Designing a minibinder against an XRE family regulator from Haemophilus parahaemolyticus

A methionine stands out on this target, an XRE family transcriptional regulator from Haemophilus parahaemolyticus. Its flexible, nonpolar side chain lies between a helical face rich in small residues and a patch of arginines. All structures and binding changes described here come from computation, and none has been measured.

Target sequence: MDNLKPNAKEFYNPSPEYISGLIAIIQNKTGFSLAKIDYMLGLSRGTLRNYMRDPQTDERYRPHPYTVQFTLEELIKNLQAEKSE

Starting binder, 94 residues: SREFLLALIDILASEVPVPPEVQKAIEELKKNGKASKETREELVKYYKEKIKKEKDPEFKEDYEDALDVLQGTNSGTNIVIGVLQLLILIKRQQ

Computed backbone of the complex, before any changes:
Amino acid sequence: MDNLKPNAKEFYNPSPEYISGLIAIIQNKTGFSLAKIDYMLGLSRGTLRNYMRDPQTDERYRPHPYTVQFTLEELIKNLQAEKSE
Amino acid sequence: SREFLLALIDILASEVPVPPEVQKAIEELKKNGKASKETREELVKYYKEKIKKEKDPEFKEDYEDALDVLQGTNSGTNIVIGVLQLLILIKRQQ
């Protein structure tokens, strides 16, 4: 089976917990604010915050698109030492 | 998943001076899977005091954003994300 990425059918994880963890890894490695990461991804301010909200109780919640997930995953790879020469 | 976020919390908590309110929240999350109402209220109070004293507009706004996520729910599950975000802010101000 082909494991080529990006592939939303195989790899999309819509949970707010998952995307929050990816964001936290990036923030821990870089010191960037949420607003800075929004800007880097070409997103309007506050977009990442909405992905992190409780889908059961907060009407402002929006599920993240796979494209944002994939971009954050690739950013994490680039932040690892063997890729940032 | 909850284990993924708790592992990140452990890493960050080893790198910063953890406030008592946050330590209590972490311990309750690990033991009970959620924090008590009292612990959540103490954490909200901690956030509000940080916001009140913060002079840097970017950090002030970042604390306000994190508190907004925390206060948007009554569920103990979302406090995991709030604790994680608070530890990140503490590390950034270090």

In the starting model, the binder's helix 1 lays F4 and L8 against target G21 and I25. Helix 4 presents the acidic E61, D65 and D68 to the target's arginines R45, R49, R53 and R60. Helix 5 runs along target S20, A24, Q27 and N28, with binder I81 and Q85 touching the methionine, M52.

Each variant makes one swap in the binder and is compared with the parent, the best design up to that point.

Variant 1. V to I at position 69, in helix 4, is predicted to strengthen binding. Valine rests against target R49, while isoleucine keeps that contact and also reaches M52. Binder D68 now packs against R49 too. The extra carbon probably fills space beside the methionine while preserving the branched, nonpolar character of the side chain. I69 is carried forward.

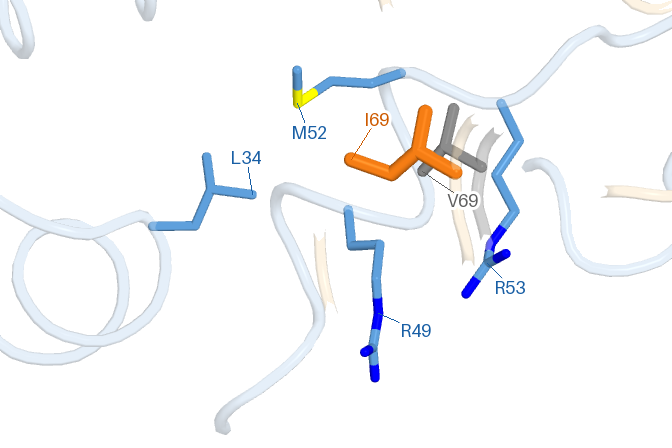
V to I at position 69 with target L34, R49, M52 and R53; close-ups show the old side chain in gray, the new one in orange and target residues in blue. Throughout, dashed lines are the polar contacts of just the one model drawn; the discussion ignores those that don't recur across predictions.

Variant 2. With D to E at position 65, in helix 4, the modelled interface deteriorates. Aspartate forms salt bridges with target R45 and R49, but glutamate holds only R49. Nearby, binder D68 loses its contacts with R49, and E61 stops packing against R45. The charge is unchanged, so the longer side chain probably places it less well among the arginines. The parent keeps D65.

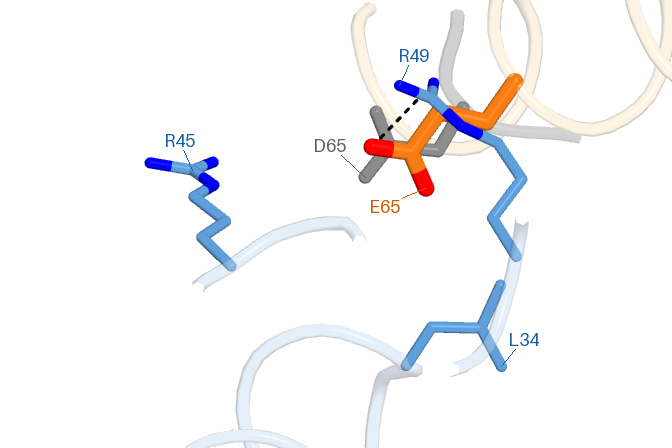
D to E at position 65, beside target L34, R45 and R49.

Variant 3. D to Q at position 68, also in helix 4, scores below the parent. Aspartate pairs with target R49, R53 and R60. Glutamine hydrogen-bonds to R53 and R60 but loses R49, and binder I81 slips off target M52. A neutral amide seems a poor substitute for a negative charge amid so much positive charge. D68 stays.

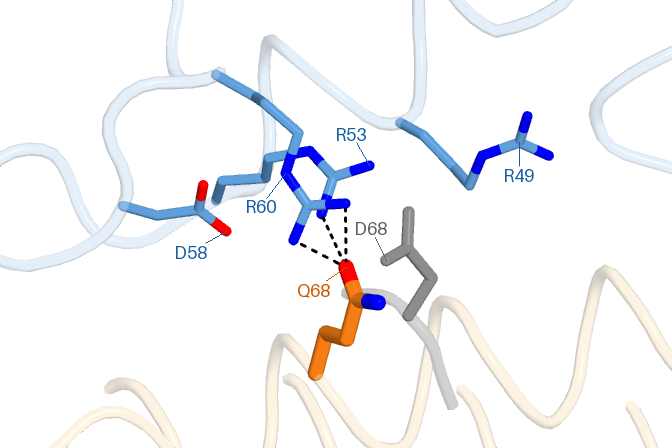
D to Q at position 68, with target R49, R53, D58 and R60.

Variant 4. After Q to N at position 85, in helix 5, predicted binding is far weaker. Glutamine hydrogen-bonds to target Q27 and lies against M52. The asparagine variant yields no reliable model of the complex, so its contacts cannot be read. One possibility is that the same amide on a shorter side chain cannot reach these partners. The swap is dropped.

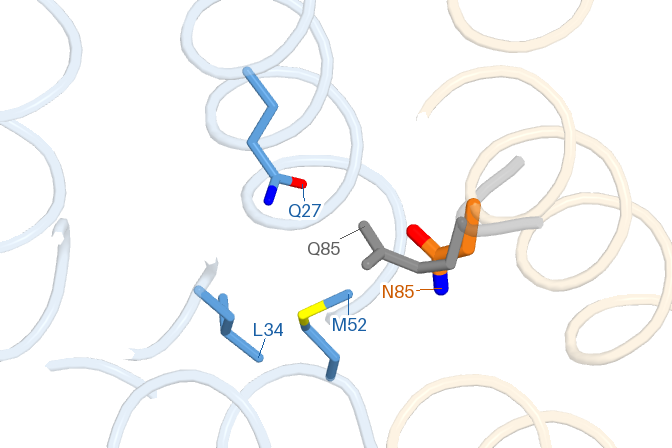
Q to N at position 85, near target Q27, L34 and M52.

Variant 5. L to V at position 12, in helix 1, is predicted to be beneficial. Leucine only grazes target N28 in the parent, and valine does the same, so the contacts do not explain the gain. V12 joins I69 in the new parent.

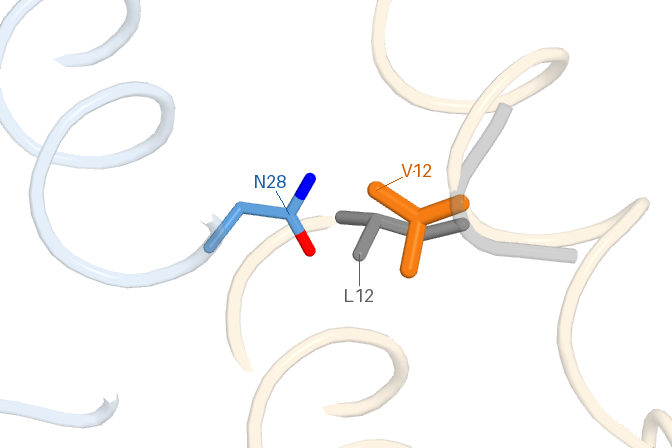
L to V at position 12, shown with target N28.

Variant 6. F to H at position 4, in helix 1, is predicted to weaken binding. Phenylalanine covers target Y18, G21 and I25, whereas histidine merely brushes I25. Glycine has no side chain, so G21 leaves a flat patch that probably suits a large nonpolar ring better than a smaller, polar one. New contacts from binder S75 to target D54 and from binder T77 to target E17 do not make up the difference. F4 is retained.

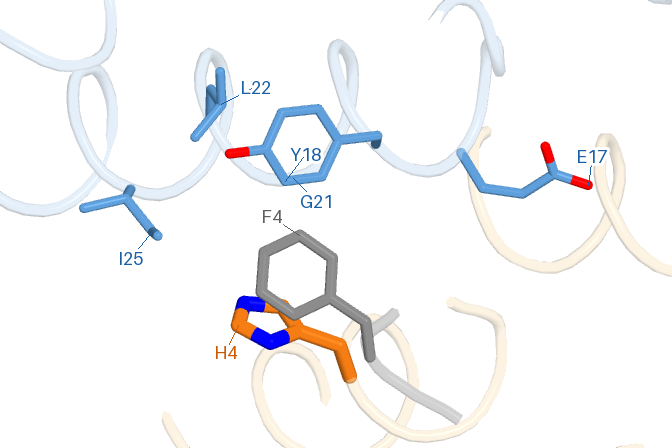
F to H at position 4, with target E17, Y18, G21, L22 and I25.

Variant 7. S to L at position 75, in the loop between helices 4 and 5, is predicted to be neutral. Serine makes only glancing contact with target T57, and leucine finds no stable partner, although binder N78 now packs against target D54. A larger nonpolar group apparently has nothing to cover here. The parent keeps S75.

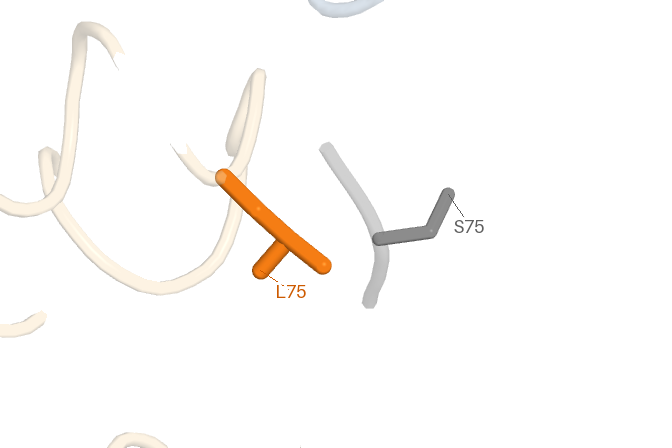
S to L at position 75, with the old binder overlaid on the new pose and no target residue near enough to draw.

Variant 8. The modelled interface improves with N to G at position 78, in helix 5. Asparagine lightly touches target E17 and D54, and glycine has no lasting contact of its own. However, binder S75 gains a hydrogen bond to D54, and binder T77 settles against E17. Removing the side chain may let these neighbours sit closer, which would make the benefit indirect. G78 is carried forward.

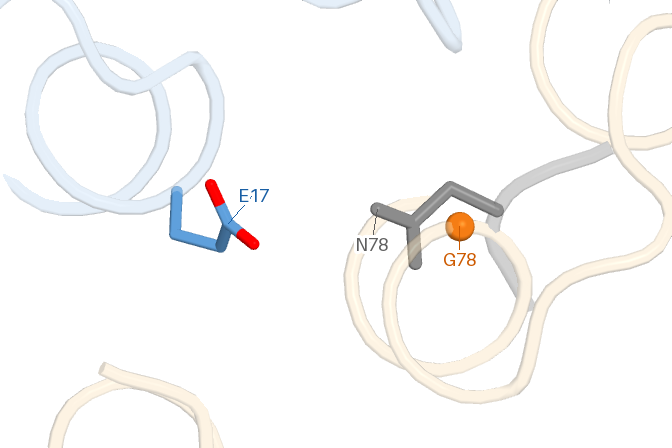
N to G at position 78, shown with target E17.

Variant 9. E to D at position 61, in helix 4, leaves predicted binding about the same. Both acids form a salt bridge with target R45. Side-chain length seems to matter less here than at position 65, perhaps because a flexible arginine can adjust to either partner. E61 remains.

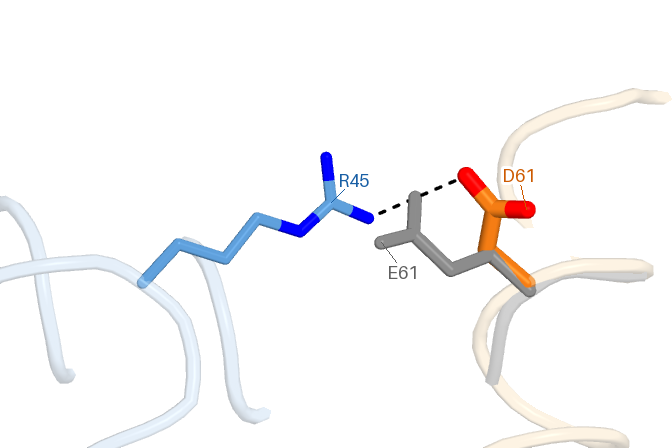
E to D at position 61, opposite target R45.

Variant 10. T to G at position 77, in helix 5, scores level with the parent. Threonine lies against target E17, and glycine gives up that contact at no evident cost. The contact therefore seems to contribute little, which cautions against crediting it for the gain in variant 8. The parent keeps T77.

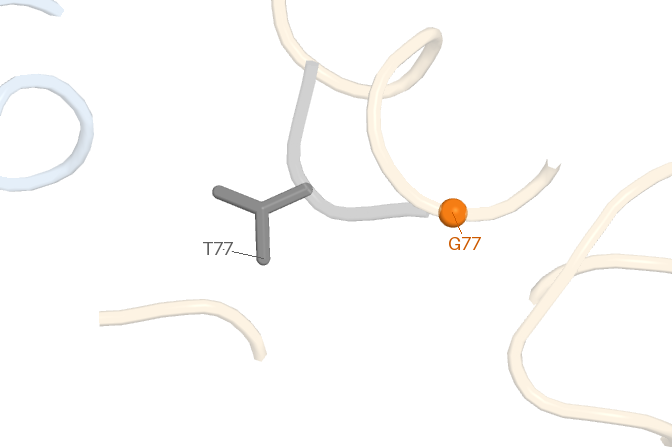
T to G at position 77, with the old binder superimposed on the new pose and no target residue within drawing range.

Variant 11. I to Y at position 81, in helix 5, is predicted to be deleterious. Isoleucine packs against target S20, and tyrosine touches both S20 and M52. Binder L5 gains contact with S20, and binder E58 and D62 with target S33, but binder Q85 loses M52 and R92 loses S33. The bulky ring may displace its neighbour from the methionine, exchanging useful contacts for poorer ones. I81 stays.

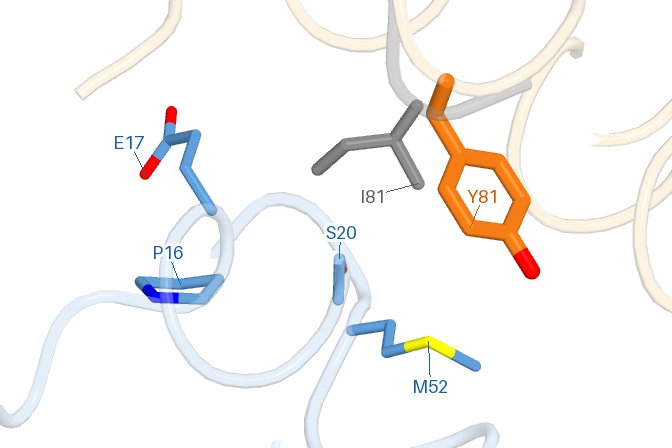
I to Y at position 81, with target P16, E17, S20 and M52.

Variant 12. D to F at position 62, in helix 4, scores far below the parent. Aspartate only skims target S33, yet with phenylalanine the complex can no longer be modelled with confidence. So light a contact does not explain the loss, though a large nonpolar ring may simply not fit this polar spot. The swap is discarded.

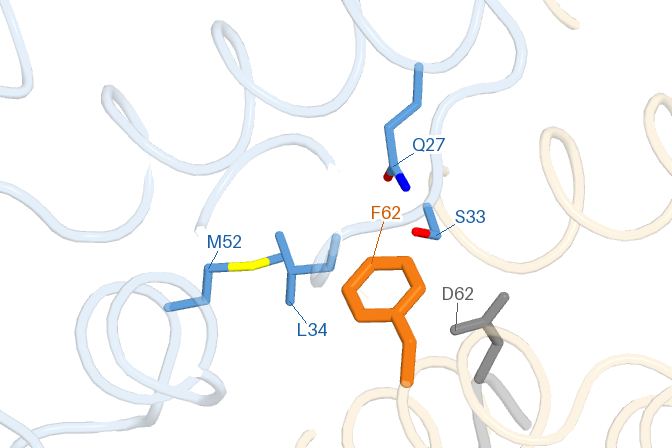
D to F at position 62, near target Q27, S33, L34 and M52.

Variant 13. Predicted binding is stronger with Q to R at position 85, in helix 5. Arginine keeps glutamine's hydrogen bond to target Q27 and its packing against M52. The new contacts are on binder helix 4, where E58 and D62 meet target S33 and D62 hydrogen-bonds to the backbone of target L34. Arginine has the reach that asparagine lacks, and its charge may help position those acidic binder residues. R85 enters the parent.

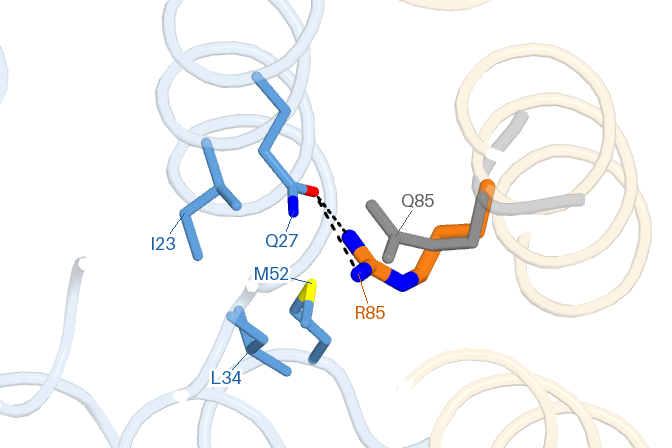
Q to R at position 85, with target I23, Q27, L34 and M52.

Variant 14. R to K at position 92, near the end of helix 5, is predicted to weaken binding. Arginine hydrogen-bonds to the backbone of target G31 and packs against G31 and S33. Lysine keeps only the G31 packing, and a new contact between binder N74 and target T57 does not compensate. Both residues are positive, so arginine's broad, hydrogen-bonding guanidinium group is the likely advantage against this loop. R92 is kept.

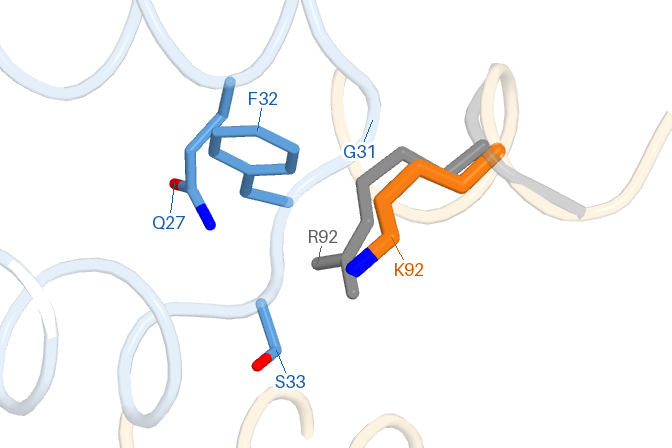
R to K at position 92, beside target Q27, G31, F32 and S33.

Variant 15. With E to Q at position 15, in helix 1, predicted binding is essentially unchanged. Either side chain just brushes target N28, and an added contact between binder I81 and target P16 brings no clear benefit. The charge at this peripheral position appears to matter little. E15 remains.

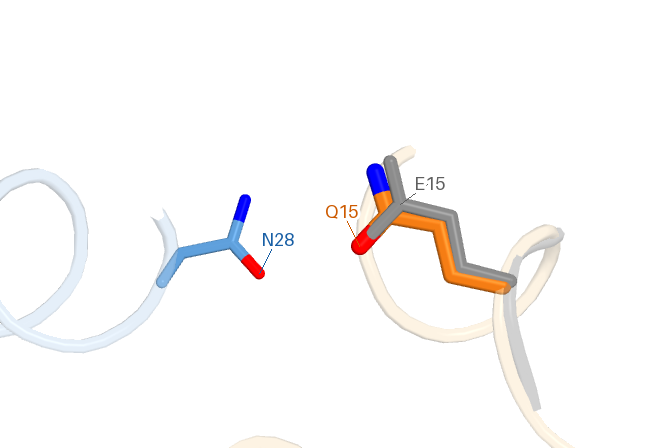
E to Q at position 15, shown with target N28.

Variant 16. I to V at position 88, in helix 5, is predicted to be neutral. Isoleucine spans target A24, Q27 and N28, while valine reaches only Q27. Binder R92 also loses target S33, but binder D62 gains a hydrogen bond to Q27. That bond may offset the lost packing, or the packing may be worth little. The parent keeps I88.

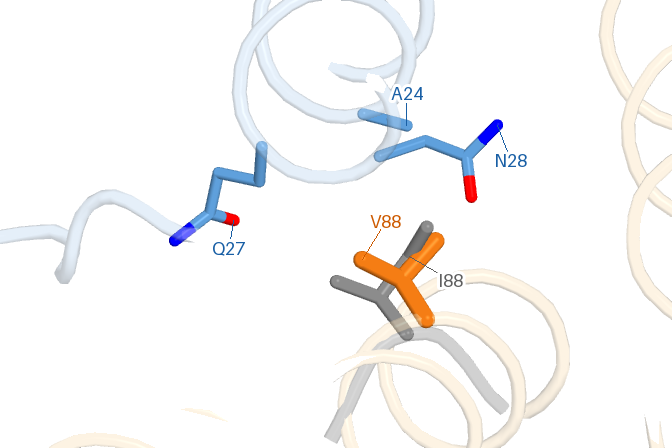
I to V at position 88, with target A24, Q27 and N28.

Variant 17. The modelled interface deteriorates with R to F at position 85, in helix 5. Phenylalanine keeps the contact with target M52 and spreads over S20, I23, A24 and Q27, but it cannot make arginine's hydrogen bond to Q27. Binder K91 stops packing against target N28, and binder R92 against target S33, while binder E58 gains a hydrogen bond to S33 and N74 touches target T57. Together with the asparagine and glutamine results, this suggests that the position needs both reach and a polar tip. R85 stays.

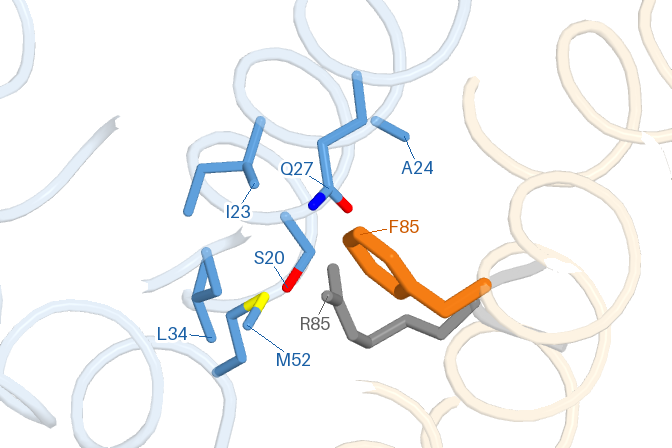
R to F at position 85, with target S20, I23, A24, Q27, L34 and M52.

The best design overall is variant 13, which combines V to I at position 69, L to V at position 12, N to G at position 78 and Q to R at position 85. Its interface is modelled with confidence, and its predicted binding is far stronger than that of the starting binder.

Final sequence: SREFLLALIDIVASEVPVPPEVQKAIEELKKNGKASKETREELVKYYKEKIKKEKDPEFKEDYEDALDILQGTNSGTGIVIGVLRLLILIKRQQ

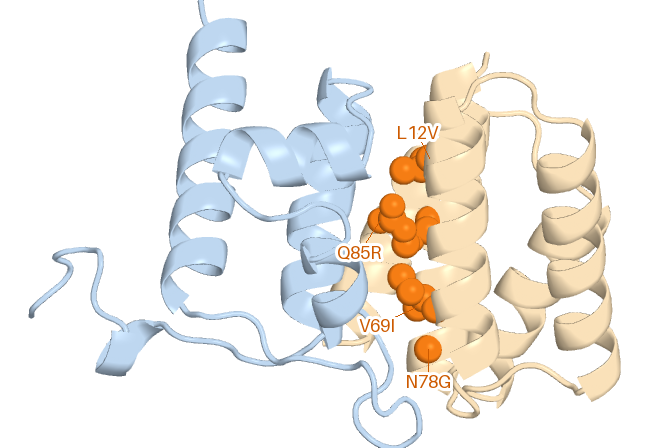
The whole final complex, with the target in pale blue, the binder in pale orange and the side chains that differ from the start as orange spheres.

For this target, the predictions favor a binder that combines fitted nonpolar contacts with well-placed charges. On the nonpolar side, they favor phenylalanine at binder position 4 over target Y18, G21 and I25, and isoleucine at 69 beside target R49 and M52 and at 81 against target S20. Facing the target's arginines, they favor aspartate at 65 and 68, with either acid at 61. Along helix 5, they favor arginine at 85, reaching target Q27 and M52, and at 92, bonding to the backbone of target G31. Smaller residues are preferred at binder positions 12 and 78, for less certain reasons, while 15, 75, 77 and 88 tolerate the swaps tried.

The predictions argue most strongly against shortening binder position 85 to asparagine or placing phenylalanine at 62. They also disfavor histidine at 4, a longer acid at 65, a neutral amide at 68, lysine at 92, and aromatic rings at 81 or 85, even though those rings touch more of the target.